Researcher: The target is a small secreted protein from an unclassified Monosporascus, possibly just one domain of it: MYTPSRTALLYSLLALASGTPISRSTLAAAGESWTITSMSRNCTASLSECTWTFGIETPIDGEMGAVTDWCEHTVLSPGAGTPATRVPAGESPASSCGKDGRFTVASGWSGVFGEGEGFTVLSVADYAARTIAFPSYRDRDVEGGAVVVPDKNCTVGVIPA

The starting design is an 89-residue minibinder: DEEEIIEILEKILKLAKENEDKDEKFKKFAKKFEKIIEKMKKNGSGASKELKELLMSILFHIQESDYEDDKEVKDIPEELMLALDFLEN

Folding the sequences together gives this model.
């Protein structure tokens, strides 16, 4: 069951209370979610490079139904001691993907929860629509090139104007 | 605008403190937030990498936990997304 997040509703109300014009992106985020489909991560044997491959299923603006954009996001090891499986945020370039480069994708790995608890958060942004989502994945769920099941539903946020 | 990001972070801190009794990780998050906010008020923008990792870890924790019906906890991701977007731009 999905309901609009209270935070997205609160931002809509705060924008009205502050006198800020309500943008289409702010209202759209109140009930929008994306589905990250068929996520997998495949790495070179040397761990010099990992490629995240996935679909982004989004609603069609103003219509029923959805469209899926296909994405590849390549993470490069920045050097010795940091395999591509463990590159922190901001240390590998973002990727452009989807139809006409609709999405900008970046990623960051963290081991902050300790051994065996590594995870990656991706940022998936549509800057033209000013919407963004942050799907996350455990190392253990993407090891060996496994395709993540089930697909991941993500709450969509608004990038303020 | 650094004042805007600090306001967002203080909202996140408040929400984490209000939920400390539900999850020990929220106590750890709140302590780290207090230190980072203090650094930012003193030095401006000097903690952005540390802050980004903390925000990512909180977002991951909430996404991996079964908080979907908890109104106060499920609202935290929206504030986290605003803060993360601010740090990327």
């Amino acid at each position: 069951m999905y309901t609009p997040s209270r935070t997205a509703l609160l931002y809509s109300l705060l924008a009205l209370a502050s006198g800020t014009p309500i943008s289409r992106s702010t209202l759209a985020a109140a009930g929008e979610s994306w589905t990250i489909t068929s996520m997998s991560r495949n790495c070179t044997a040397s761990l010099s490079e990992c490629t995240w491959t996935f679909g982004i299923e989004t609603p069609i603006d103003g219509e029923m139904g959805a469209v899926t954009d296909w994405c590849e996001h390549t993470v490069l090891s920045p050097g010795a001691g940091t395999p591509a499986t463990r590159v922190p945020a901001g240390e590998s370039p973002a990727s452009s993907c989807g139809k006409d480069g609709r999405f900008t994708v970046a990623s960051g790995w963290s081991g902050v929860f300790g051994e065996g608890e590594g995870f990656t958060v991706l940022s998936v942004a549509d800057y033209a629509a000013r919407t963004i989502a942050f799907p996350s994945y455990r190392d253990r769920d993407v090891e060996g090139g496994a395709v993540v099941v089930p697909d991941k539903n993500c709450t969509v946020g608004v990038i303020p104007a | 605008d650094e004042e805007e990001i600090i306001e967002i972070l203080e909202k996140i801190l408040k929400l984490a403190k209000e939920n400390e009794d539900k999850d020990e990780k929220f106590k750890k998050f709140a302590k780290k937030f207090e230190k980072i906010i203090e650094k930012m008020k003193k030095n401006g923008s000097g903690a952005s990498k540390e802050l980004k990792e903390l925000l990512m870890s909180i977002l991951f924790h909430i996404q991996e936990s079964d908080y979907e019906d908890d109104k106060e906890v499920k609202d935290i991701p929206e504030e986290l997304m605003l803060a993360l977007d601010f740090l990327e731009n």

How does it sit on the target?

Modeller: All structures and outcomes here are computed predictions, with nothing measured in a lab. The binder rests mainly on its third and fourth helices. From helix 3, E53 hydrogen bonds to target S110, M56 lies against target G108 and V121, and F60 sits among target F113, F119, S136 and R138. Binder Q63 hydrogen bonds to target S136 and the F134 backbone, while binder E64 forms salt bridges with target R138 and K152.

Binder L59, M81 and L84 gather around target F134. Helix 4 also places L82 against target P160 and D85 against target I159, and helix 2 brings K25 and F29 onto target F113.

Researcher: With that as the parent, what does L59E+E78I do?

Modeller: It comes out behind in the prediction. In helix 3, E59 still meets target F134, but puts a carboxylate where leucine offers a hydrophobic surface. In helix 4, I78 loses the glutamate's contact with target S5. The binder shifts, and its K25 leaves target F113. A charge against the aromatic ring is a plausible cost, though the two replacements cannot be separated.

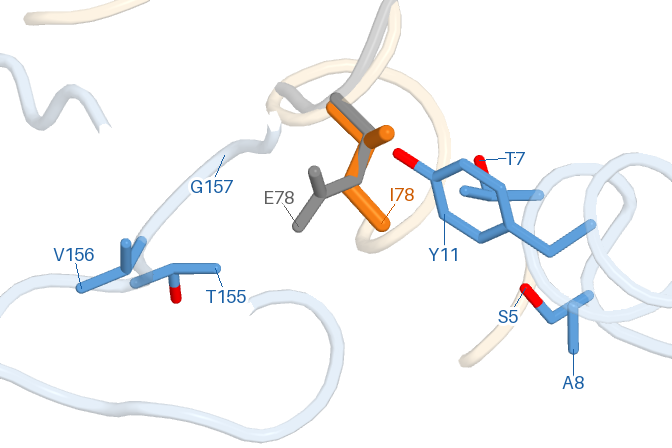
Binder E78I near target S5, T7 and T155, with the old side chain gray, the new one orange and the target's residues blue. Only one of the repeated predictions is pictured each time, with dashes for its possible hydrogen bonds; a bond that most other predictions lack is treated as absent in the text.

Researcher: What about E78Q alone?

Modeller: That is predicted to improve binding, and the mutant becomes the parent. Residue 78 trades its contact with target S5 for one with target A28. Glutamine keeps the size and polarity of glutamate without the charge, so a neutral side chain may suit this spot, but the contacts offer little further explanation.

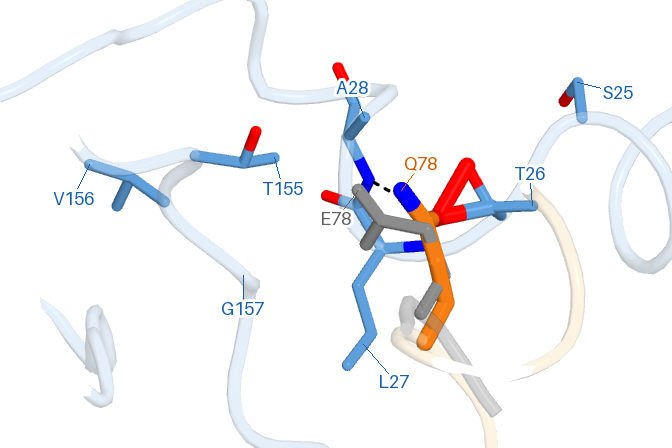
Binder E78Q with target L27, A28 and T155.

Researcher: How does K11R+E88I fare on that parent?

Modeller: It is predicted to impair binding. Position 11, in helix 1, has no lasting contact with the target as either residue. In helix 4, the parent's E88 hydrogen bonds to target S123, which an isoleucine side chain cannot do. I88 finds no steady partner, and the binder moves. The lost bond may be the cause, although K11R could contribute.

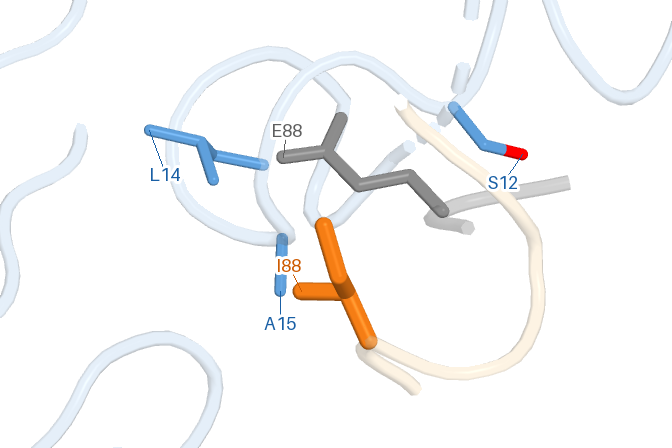
Binder E88I with target S12, L14 and A15, the old binder overlaid on the new pose.

Researcher: And K49R+M81L?

Modeller: This mutant falls far behind in the prediction. In helix 3, R49 keeps the lysine's salt bridge to target E91, and in helix 4, L81 lies on target F134 as methionine does. Yet the binder repositions, bringing its I8 against target L16 and its S57 against target F119. Branched leucine may fit less easily than flexible methionine, but the retained contacts don't explain so large a drop.

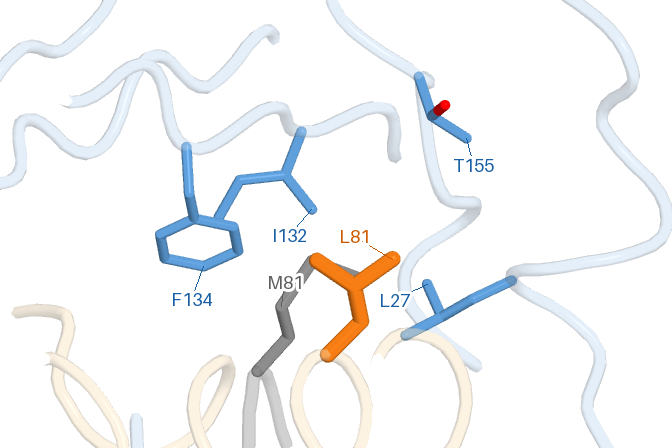
Binder M81L with target L27, I132, F134 and T155.

Researcher: What happens with L59A+L84K?

Modeller: Binding is predicted to diminish sharply. In the parent, both leucines rest on target F134, from helices 3 and 4. A59 no longer holds any contact, and K84 only grazes target A89. The binder settles differently, with its I12 and F33 meeting target L13. Stripping hydrophobic cover from target F134 is the likely problem, though neither replacement is tested alone.

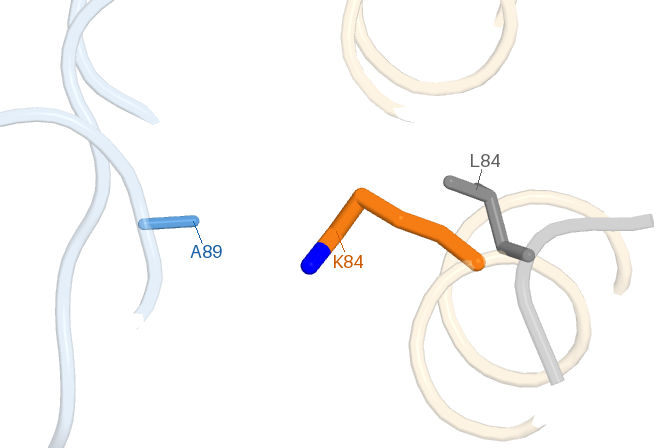
Binder L84K with target A89, the old binder overlaid on the new pose.

Researcher: How about E53Q+M56L, both in helix 3?

Modeller: The pair comes out far behind in the prediction. Binder E53 lies against target S110 and hydrogen bonds to it, whereas Q53 bonds to the backbone of target W109. Binder M56 spans target A89, G108 and V121, of which L56 keeps only V121. Either the redirected bond or the shorter reach of leucine could account for the loss.

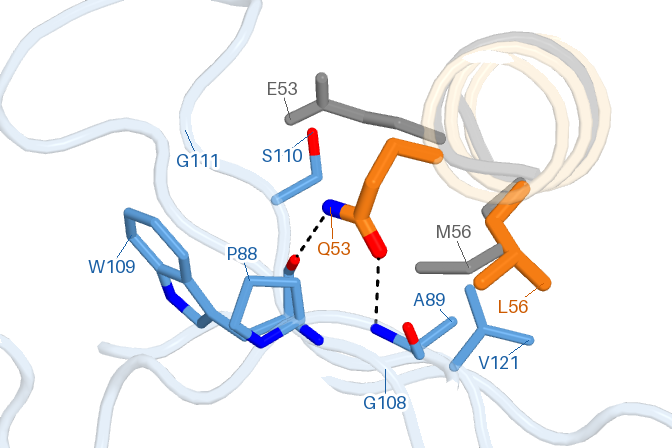
Binder E53Q+M56L with target A89, G108, W109, S110 and V121.

Researcher: What does F60M+L82V give?

Modeller: It is predicted to impair binding severely. The parent's F60, in helix 3, nestles among target F113, F119, S136 and R138, and its L82, in helix 4, touches target P160. The mutant cannot be placed reliably, so there are no new contacts to read. Losing a flat ring at 60, shortening 82, or both may undermine the fit.

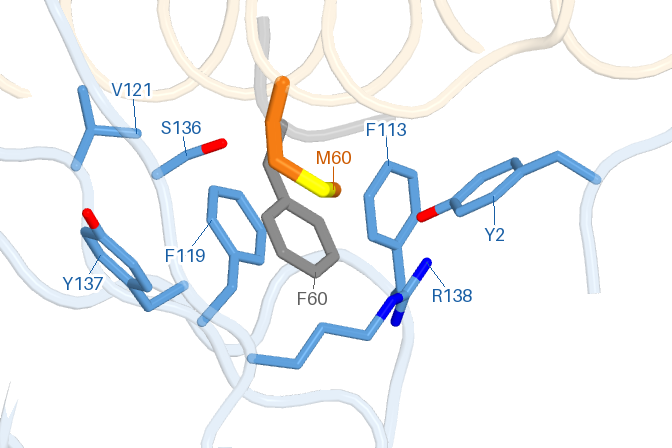
Binder F60M with target F113, F119, S136 and R138.

Researcher: And the neighbouring replacement, H61M?

Modeller: It lands far behind the parent in the prediction. H61, in helix 3, only brushes target F113, yet with methionine the binder has no dependable placement. So light a contact doesn't explain the result, but it shows that a residue at the interface's edge can matter.

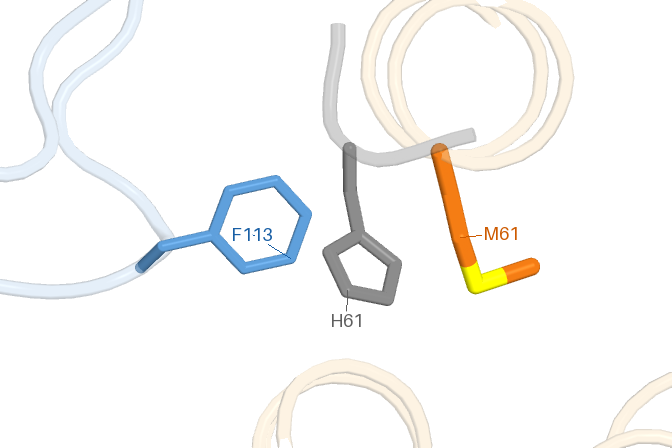
Binder H61M with target F113.

Researcher: What about F60S+Q78D?

Modeller: That is predicted to diminish binding greatly, again leaving the binder's position uncertain. Serine removes the ring that lies against target F113 and F119. Aspartate restores a negative charge at 78, where glutamine touches target A28. A gap left by the ring is a reasonable suspect, but the blame cannot be divided.

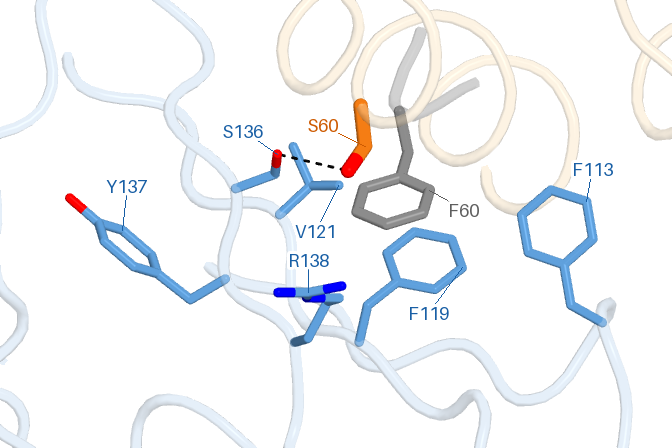
Binder F60S with target F113, F119, S136 and R138.

Researcher: How does N89Q do, at the binder's C-terminus?

Modeller: It comes out about level in the prediction and is not kept. Neither amide makes a steady contact with the target from this loop position, so the extra length presumably has little to act on.

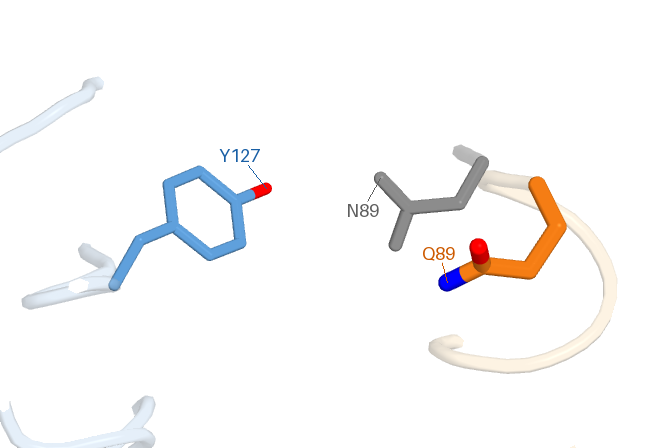
Binder N89Q with target Y127.

Researcher: And F60H+D85A?

Modeller: This is predicted to boost binding greatly, and both replacements join E78Q in the parent. H60 keeps the phenylalanine's contacts with target F119 and S136, gives up those with F113 and R138, and adds a hydrogen bond to S136. In helix 4, D85 rests on target I159, whereas A85 lightly skims target I132, F134, V158, I159 and P160.

Elsewhere, binder M81 gains target T155 and binder F86 gains target P160. Binder Q63 loses its bond to the target F134 backbone, and binder E64 comes near the like-charged target D141. Histidine plausibly supplies a ring that can also pair with serine, while alanine removes a charge from a hydrophobic patch. Neither can take the credit alone.

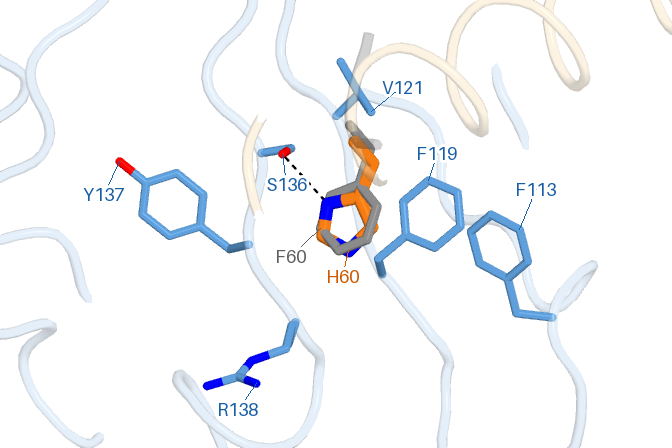
Binder F60H with target F113, F119, S136 and R138.

Researcher: What does K42R do on this parent?

Modeller: Predicted binding is essentially unchanged, so the parent stays. This helix 2 position has no persistent target contact with either positive side chain. Binder Q63 regains its bond to the target F134 backbone, without evident benefit.

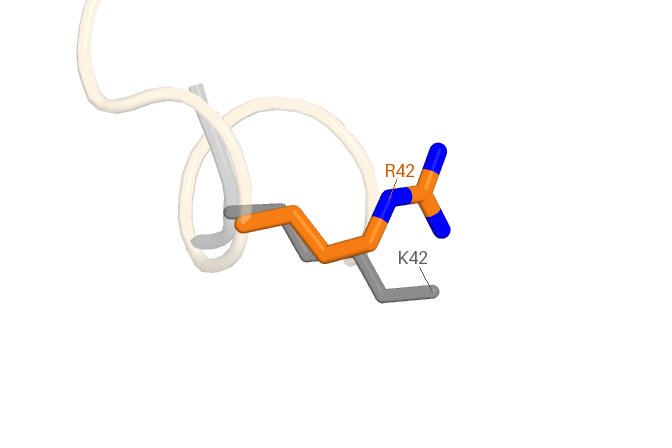
Binder K42R, with no target residue close enough to be drawn.

Researcher: How about E88M?

Modeller: It comes out far behind in the prediction. In this parent, E88 only grazes target S123, Y127 and I132. M88 settles against target V121 and F134, the binder shifts, and its F86 leaves target P160. A hydrophobic side chain here may favor a poorer overall arrangement, which would also fit the mutant containing E88I. New hydrophobic contacts are not automatically a gain.

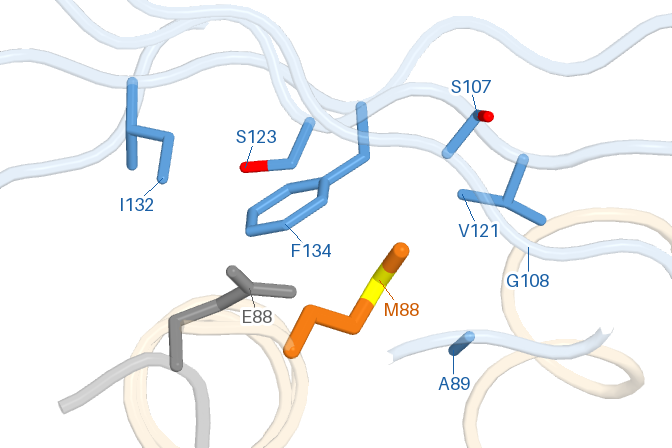
Binder E88M with target V121, S123, I132 and F134.

Researcher: And E68S?

Modeller: The prediction puts it roughly even with the parent, and it is not carried forward. This binder loop residue holds no steady target contact before or after. The pose moves and binder Q63 bonds to the target F134 backbone again, with little net effect.

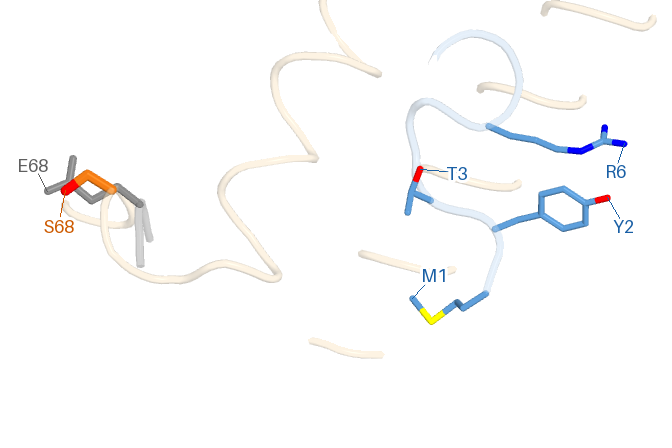
Binder E68S with target M1, Y2, T3 and R6.

Researcher: What does E53Q do by itself?

Modeller: It is predicted to impair binding heavily. Q53 abandons target S110, lying against target P88 and bonding to the backbones of target A89 and W109. Helix 3 shifts with the pose: its M56 moves from target G108 to A89, and its S57 leaves target F113 to bond with S110. Glutamine can donate hydrogen bonds where charged glutamate only accepts them, which may explain the new partners. This replacement is costly even without M56L.

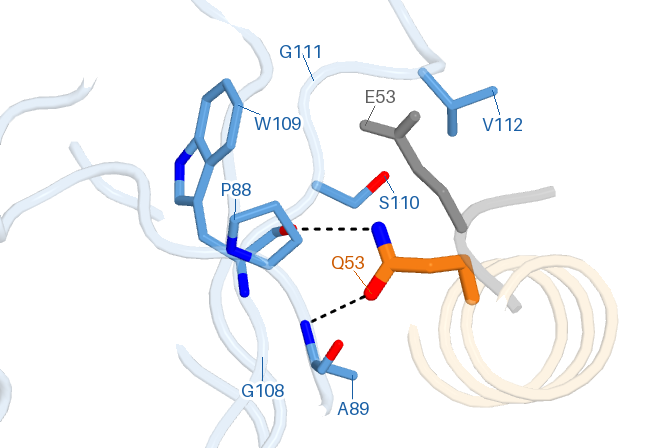
Binder E53Q with target P88, A89, W109 and S110.

Researcher: And E79S+L84Y, both in helix 4?

Modeller: The mutant trails far behind in the prediction, with no trustworthy placement on the target. The parent's E79 has no steady target contact, while its L84 lies on target F134. A bulkier, more polar tyrosine may not fit there, though serine could also weaken the helix.

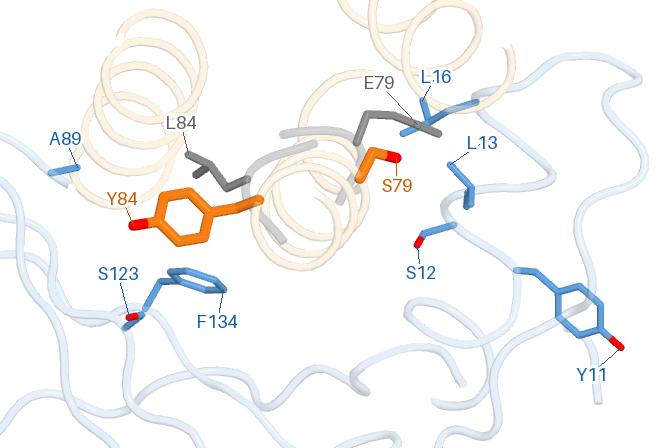
Binder E79S+L84Y with target L13, A89, S123 and F134.

Researcher: Which design is best overall?

Modeller: The one carrying F60H+E78Q+D85A, which has a confidently modelled interface and comes out far ahead of the start in the prediction: DEEEIIEILEKILKLAKENEDKDEKFKKFAKKFEKIIEKMKKNGSGASKELKELLMSILHHIQESDYEDDKEVKDIPQELMLALAFLEN

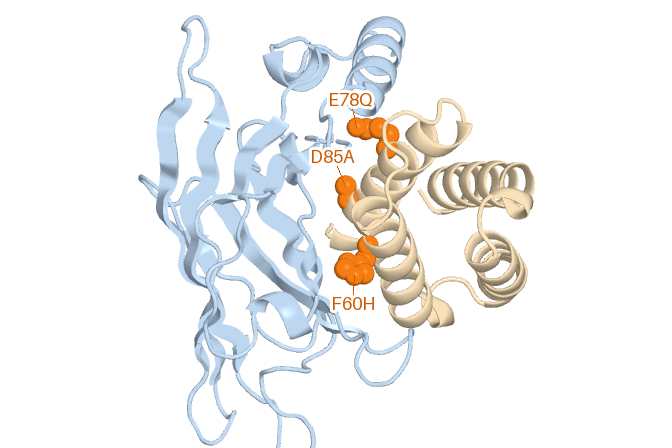
The whole final complex, with the target pale blue, the binder pale orange and the side chains of F60H+E78Q+D85A as orange spheres.

Researcher: So what does this target want from a binder?

Modeller: The predictions favor hydrophobic cover on target F134, supplied by binder L59, M81 and L84, with binder M56 reaching target G108 and V121. Mutants altering these all fall behind, though each carries two replacements. Among polar contacts, the clearest preference is glutamate at binder 53, facing target S110. The best design also keeps binder Q63 bonded to target S136, and salt bridges from binder K49 to target E91 and from binder E64 to target R138 and K152.

The predictions also favor neutral glutamine at binder 78 and, as a pair, a hydrogen-bonding ring at 60 beside target S136 with a small uncharged residue at 85. On the binder, they argue against glutamine at 53, methionine at 61 and hydrophobic side chains at 88, and, less certainly, against losing the ring at 60 or putting charge or extra bulk beside target F134.